Biochemist: The target is an archaeal RNA 2',3'-cyclic phosphodiesterase: MRCFIAVDVDDKHIIEKIKEVQSHLNVEGVKLVEPENIHLTLKFLGNIPEERVKYIVEELDTISFKKFSFRIHGVGAFPNVNRPRVVWLGIKEGAEKLIELQEIVENCMKRIGFKPEPKKFHPHITLLRVKKFNPVLQRRIRDVCKVEIGSFNVNCIRLKKSVLTPKGPIYSTLYEKPLEE

The starting minibinder is: MSIEDLKREFRRFLREARAGDKAAAQRSVYRIFDIINELDDSDDPKVKIAEMELYEEHPNRLFSYMQ

Modelled complex:
């Protein structure tokens, strides 16, 4: 099964703000990320045997990290605004805490045989994917490039399962690790 | 351009990224997106799934070589 470790963005106020930005970007040719799928990935684990999930859960249980918040601000695009394939929200204040947590997750997974990611961690939240080029999207991205969403409180991290379909990914939660007070 | 061309460029990108060849990896990612744009009218579910795999599996490599 395909698994990853993430922070799910499940605050109602934050999701409503995200949906407003998505609505502005919803031109012909885009596929919006469904509200229940809005997240920030910490580490993709790959396609793993089901029997390994137990060891992943045991390692996640060793994590001791205090609850924190991060500010969601700004919009960017892959590969760039002129030829977007993915549009995403950026992270400002609190990104350093996300980086710390991501390093702890990397070290935990390394102890049970997962290769560390060799490239710098880039925290982001995917808003939409492009199915067909639409030149209007470029202007719409520029309209919201400095948008302020707000601060999101991180109370837990989750082990997620991914099933990819032509209509988009189907995510489910295998385990939730609460952070400390 | 075909799904085989896409898969070949994806493998090339991963090799170049592992080797730390930034300029080559960047060129390969742009070629991947050019192939996807050419295949856009096919409605081939394999192409859609392959693009989603790239975004899920290698976002940090993509960020490192885009922008």
């Amino acid at each position: 099964m395909r698994c990853f470790i993430a922070v799910d963005v499940d605050d109602k106020h934050i999701i409503e703000k995200i949906k407003e930005v998505q609505s502005h970007l919803n031109v012909e040719g885009v596929k919006l990320v469904e509200p229940e799928n809005i997240h920030l990935t910490l580490k993709f684990l790959g396609n793993i045997p089901e029997e390994r999930v137990k060891y992943i859960v045991e390692e996640l249980d060793t994590i001791s990290f205090k609850k924190f918040s991060f500010r969601i601000h700004g919009v960017g695009a892959f590969p760039n605004v002129n030829r977007p394939r993915v549009v995403w929200l950026g992270i400002k204040e609190g990104a350093e805490k996300l980086i710390e947590l991501q390093e702890i997750v990397e070290n935990c997974m390394k102890r049970i045989g997962f290769k560390p990611e060799p490239k710098k961690f880039h925290p982001h939240i995917t808003l939409l994917r492009v199915k067909k080029f639409n030149p209007v999207l470029q202007r719409r991205i520029r309209d919201v490039c400095k948008v302020e969403i707000g601060s999101f409180n991180v109370n837990c991290i989750r082990l997620k399962k991914s099933v990819l379909t032509p209509k988009g990914p189907i995510y489910s939660t295998l385990y939730e690790k609460p952070l400390e007070e | 351009m075909s799904i085989e061309d896409l898969k070949r460029e994806f493998r090339r990108f991963l090799r170049e990224a592992r080797a730390g060849d930034k300029a080559a990896a960047q060129r390969s990612v742009y070629r991947i997106f050019d192939i996807i744009n050419e295949l856009d009218d096919s409605d081939d579910p394999k192409v859609k799934i392959a693009e989603m795999e790239l975004y899920e599996e290698h976002p940090n490599r993509l960020f490192s070589y885009m922008q």

Structural biologist: All structures and binding changes here are computed predictions, unconfirmed by measurement.

Biochemist: Is Leu62Gln in the binder likely to reinforce the interaction?

Structural biologist: No, it likely undermines it severely. Leu62, on the binder's third helix, rests against the target's Phe78, and the glutamine variant has no reliable pose. A polar amide is probably a poor substitute for leucine's fit against that ring.

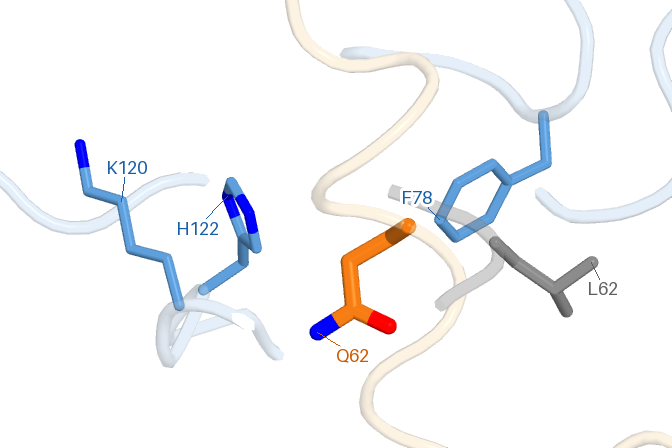
Leu62Gln overlaid on the parent's pose, with the old side chain gray, the new one orange, and target Phe78, Lys120 and His122 blue. Throughout, dashed lines are the polar contacts of just the one model drawn; the discussion ignores those that don't recur across predictions.

Biochemist: What is the expected effect of Glu57Ser?

Structural biologist: It is expected to diminish binding greatly. Glu57, in helix 3, touches target Phe44 and forms a salt bridge with target Arg2. Serine lacks both the reach and the charge, which may be why the binder cannot be placed confidently.

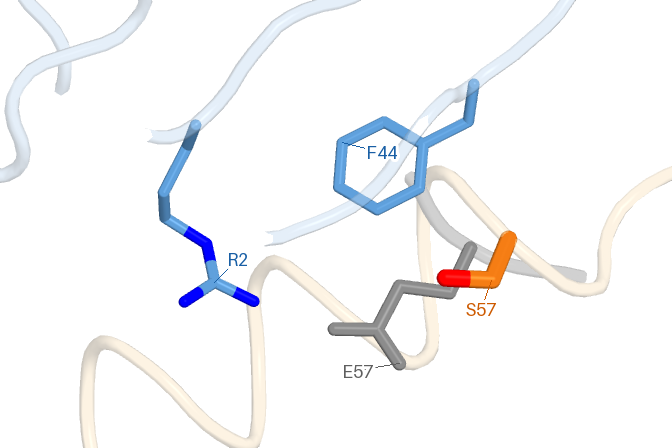
Glu57Ser with target Arg2 and Phe44.

Biochemist: Is the Leu62Trp variant a poorer binder than the parent?

Structural biologist: Yes, it is predicted to be far poorer, with no dependable pose. Tryptophan is hydrophobic, but perhaps too bulky for leucine's place against target Phe78.

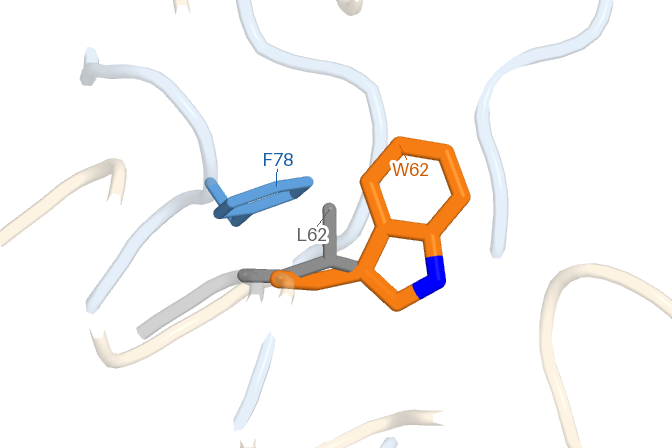
Leu62Trp with target Phe78.

Biochemist: Before I order Gln67Met, does it hurt binding?

Structural biologist: Yes, predicted binding suffers badly, and the pose becomes uncertain. Gln67, the binder's last residue, has no consistent target contact in the parent, so the contacts don't explain this.

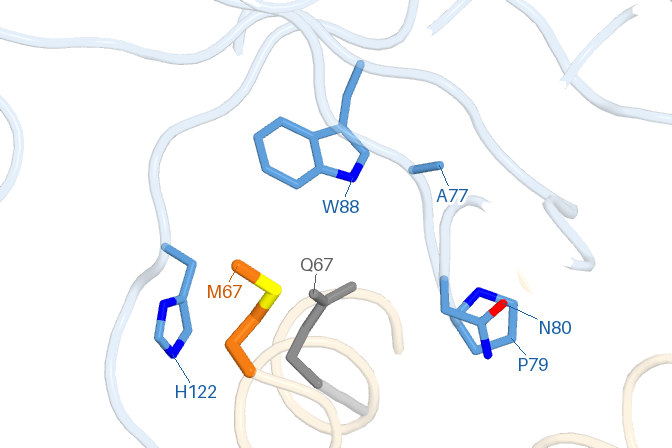
Gln67Met with target Pro79, Trp88 and His122.

Biochemist: Tell me whether Asp40Trp raises binding.

Structural biologist: It doesn't; modelled binding falls sharply. Asp40, in helix 2, only grazes target Lys131. Tryptophan lies against target Val130, Lys131 and Lys132 and hydrogen-bonds to the Lys131 backbone, while binder Ile49 loses target Pro166. Removing a negative charge near lysines may cost more than the added contacts return.

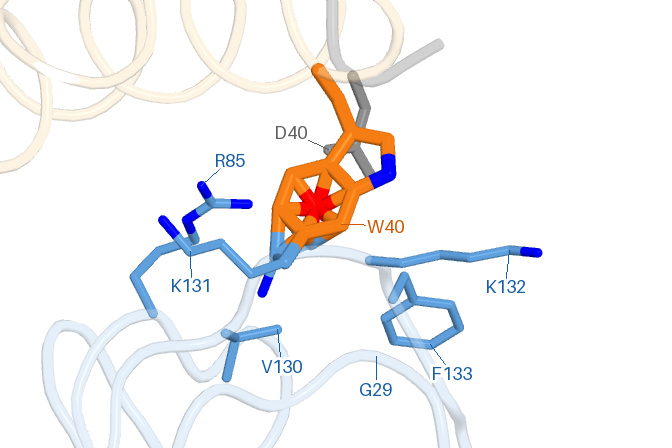
Asp40Trp with target Val130, Lys131 and Lys132.

Biochemist: Is the interaction likely to be reinforced by Ser64Asn?

Structural biologist: Yes, likely reinforced, and this variant becomes the parent. Ser64, in helix 3, touches target Lys119. Asparagine keeps that contact and adds a hydrogen bond to target His122, plausibly because its amide reaches farther. Binder Ile36 and Pro59 also pick up target Arg85 and His124, respectively.

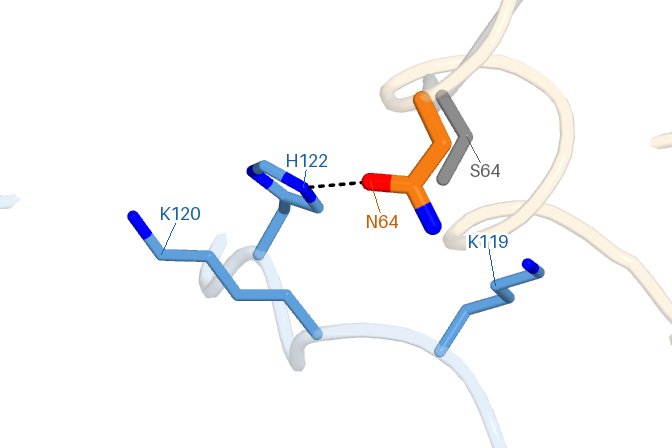
Ser64Asn with target Lys119, Lys120 and His122.

Biochemist: What effect should I expect from Pro45Lys?

Structural biologist: Expect greatly diminished binding. Pro45, early in helix 3, sits against target Pro166, and with lysine no trustworthy pose emerges. A flexible, charged chain may be unable to reproduce that compact contact between rings.

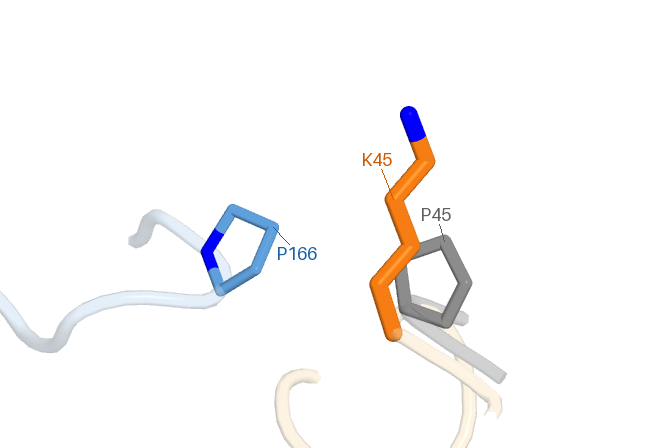
Pro45Lys with target Pro166.

Biochemist: Does Asn60His make a poorer binder than the parent?

Structural biologist: Yes, a far poorer one in the prediction. Asn60, in helix 3, touches target Lys120 and Phe121 and hydrogen-bonds to the target's backbone at His122. Histidine leaves the placement unresolved, suggesting that its ring fits badly where the smaller amide sits.

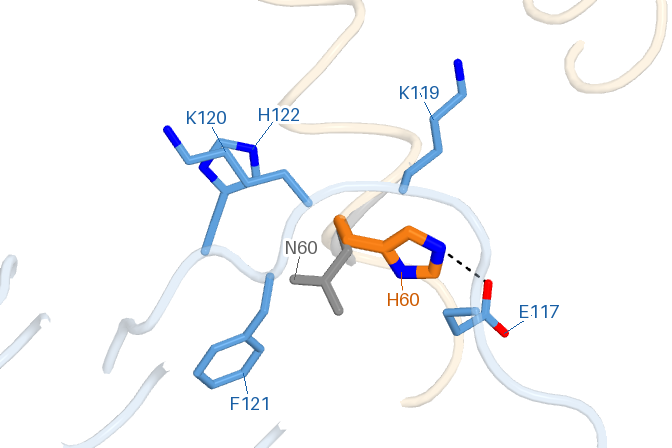
Asn60His with target Lys120, Phe121 and His122.

Biochemist: Before Tyr65Glu goes on the order sheet, does it hurt?

Structural biologist: Yes, computed binding suffers heavily. Tyr65, in helix 3, touches and hydrogen-bonds to target Lys119; glutamate stays in contact but forms no salt bridge. The binder shifts, and its Ile36 and Asp40 lose target Arg85. That rearrangement may matter more than the missing hydrogen bond.

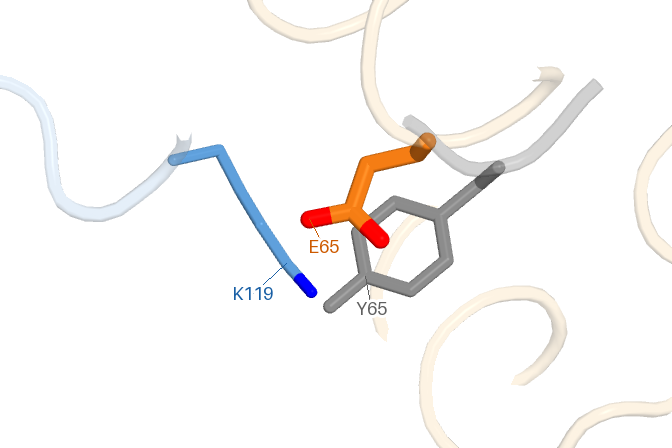
Tyr65Glu with target Lys119.

Biochemist: Does Phe63Leu raise binding?

Structural biologist: No, it lowers predicted binding steeply. Phe63, in helix 3, nestles among target Phe78, Trp88, His122 and His124. Leucine retains only Phe78 and His122, so this aromatic cluster seems to prefer a broad, flat ring.

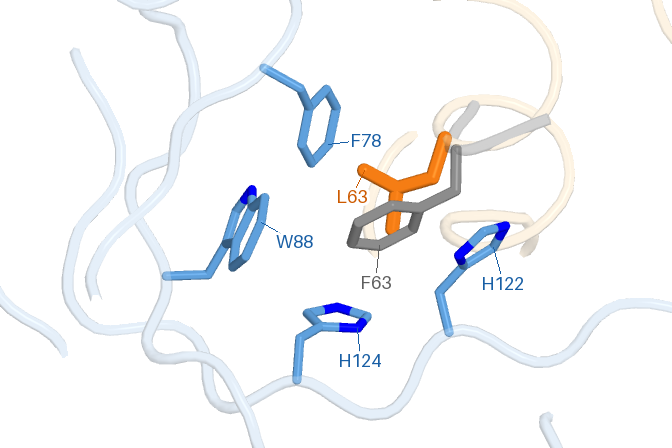
Phe63Leu with target Phe78, Trp88, His122 and His124.

Biochemist: Is Tyr65Val likely to strengthen the interaction?

Structural biologist: Yes, it likely does, making Ser64Asn/Tyr65Val the parent. Valine gives up tyrosine's hydrogen bond to target Lys119 and has no persistent contact here. Instead, the backbone of binder Ala17 bonds to Lys119, and binder Tyr30 engages target Pro79 and Asn80. A small, uncharged side chain may let the rest settle better.

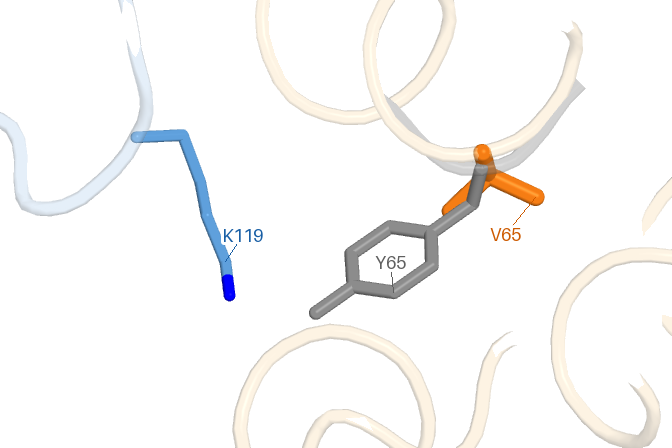
Tyr65Val with target Lys119.

Biochemist: What is expected of Phe63Leu on this parent?

Structural biologist: It is expected to diminish binding. This time leucine keeps target Trp88, His122 and His124 but loses Phe78, and binder Ala17 loses its bond to target Lys119. Again, leucine appears too small to span the cluster.

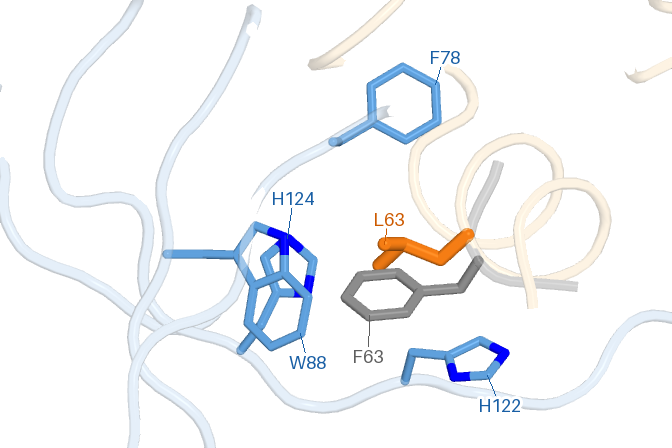
Phe63Leu with target Phe78, Trp88, His122 and His124.

Biochemist: Is the Leu62Val variant a poorer binder?

Structural biologist: Yes, much poorer as modelled. Valine still touches target Phe78, but binder Pro45 and Lys48 lose target Pro166, and binder Ile49 loses target Thr165. Being shorter and less suited to helices, valine may disturb how helix 3 sits.

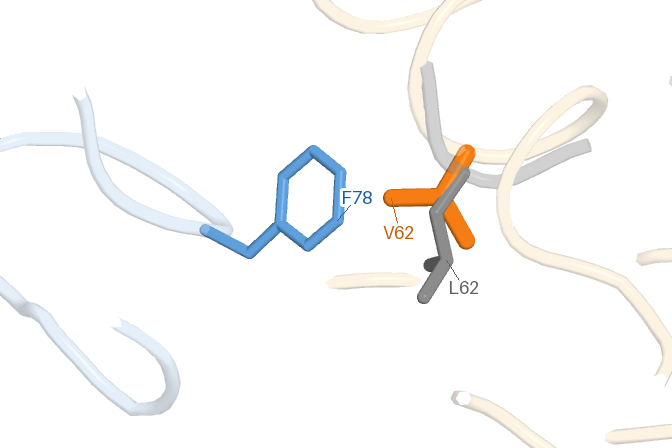
Leu62Val with target Phe78.

Biochemist: If I order Asn60His on the current parent, does binding suffer?

Structural biologist: Yes, a large loss is predicted. Histidine hydrogen-bonds to target Glu117, but abandons asparagine's contacts with target Lys120, Phe121 and the His122 backbone. The new bond is apparently a poor exchange.

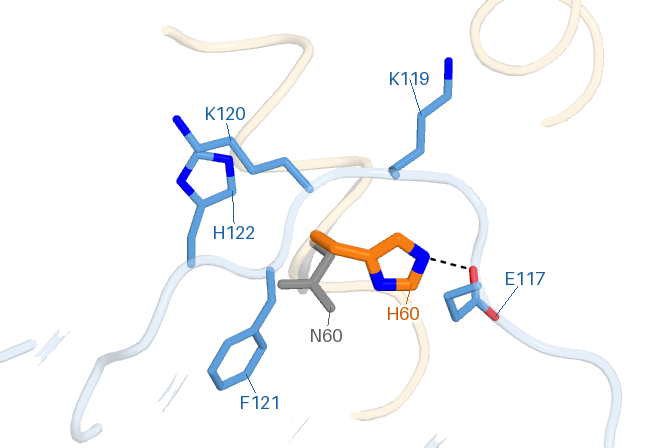
Asn60His with target Glu117, Lys120, Phe121 and His122.

Biochemist: Say whether Pro59Gln raises binding.

Structural biologist: It does in the prediction, and the replacement joins the parent. Pro59 touches target His124, whereas glutamine has no stable partner. Binder Gln26 and Val29 gain target Pro79, and Val29 also target Phe78, although other contacts go, including binder Asp34's salt bridge to target Arg83. Removing a proline from within helix 3 may relax the backbone and help indirectly.

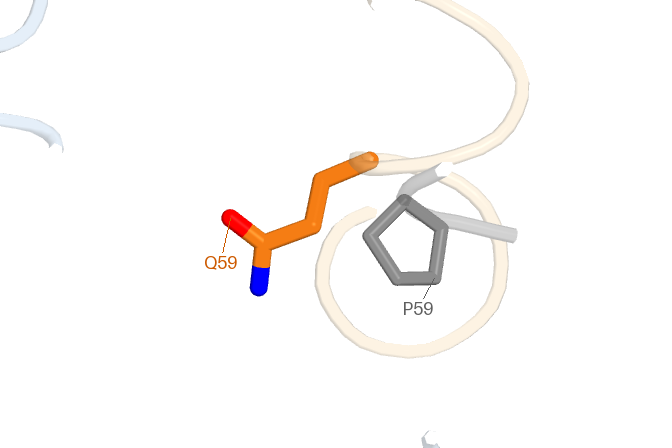
Pro59Gln, with the previous binder overlaid on the new pose.

Biochemist: Is Arg61Lys likely to reinforce the interaction?

Structural biologist: No, it likely leaves it about the same, so the parent keeps arginine. Arg61, in helix 3, forms a salt bridge with target Glu117. Lysine keeps the positive charge and the contact without the bridge, suggesting that the bridge itself adds little.

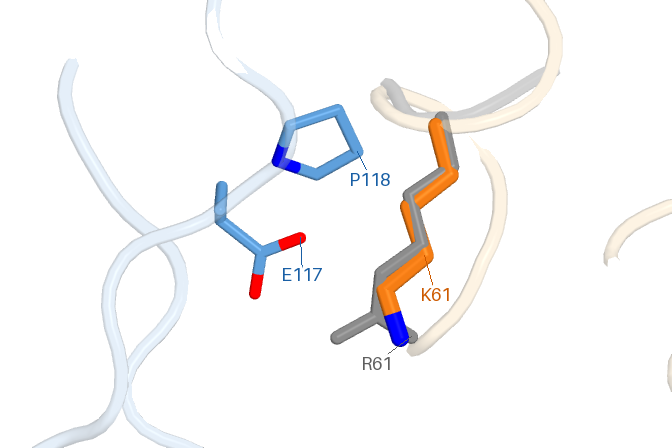
Arg61Lys with target Glu117 and Pro118.

Biochemist: What is the expected effect of Phe63Asn?

Structural biologist: Binding is expected to weaken. Asparagine touches target Phe78 and hydrogen-bonds to target His124, but loses phenylalanine's contacts with target Trp88 and His122. A polar bond probably cannot make up for the ring's packing.

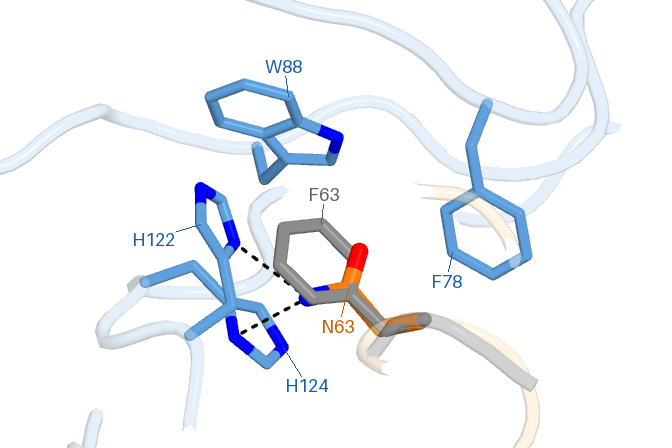
Phe63Asn with target Phe78, Trp88, His122 and His124.

Biochemist: Which design comes out best overall?

Structural biologist: Pro59Gln/Ser64Asn/Tyr65Val, which has a confidently modelled interface and is predicted to bind far better than the start. Its sequence is: MSIEDLKREFRRFLREARAGDKAAAQRSVYRIFDIINELDDSDDPKVKIAEMELYEEHQNRLFNVMQ

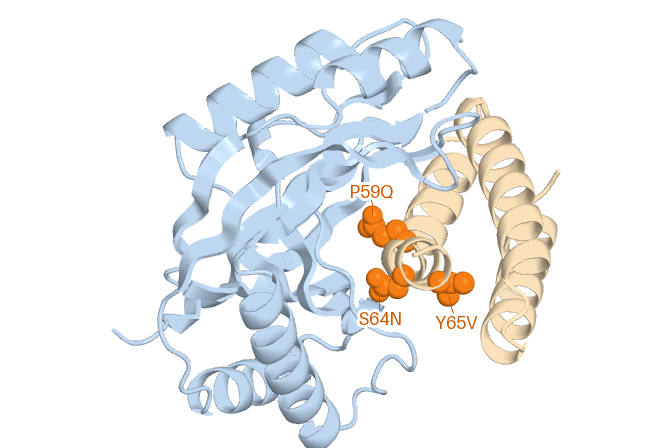
The final complex, with the target pale blue, the binder pale orange and the Pro59Gln/Ser64Asn/Tyr65Val side chains as orange spheres.

Biochemist: What does this target want from a binder?

Structural biologist: The predictions favor an interface carried by helix 3, with Leu62 against target Phe78 and aromatic Phe63 among target Trp88, His122 and His124. They favor Asn64 for hydrogen bonding to target His122, Pro45 against target Pro166, and Glu57 by target Phe44, next to binder Glu56's salt bridge with target Arg2. From helix 2, binder Val29, Tyr30 and Phe33 cover the target's Phe78, Pro79 and Arg85 patch.

In the binder, they also favor glutamine over proline at 59 and a small, uncharged valine at 65, which touches target Lys119 in the final model. Asn60 and Gln67 are preferred to the alternatives tried, although Asn60 has no steady contact in that model.

They disfavor changing the size or polarity of Leu62, removing the ring at 63, and placing glutamate at 65 or tryptophan at 40. Here, a new contact does not by itself mean better predicted binding.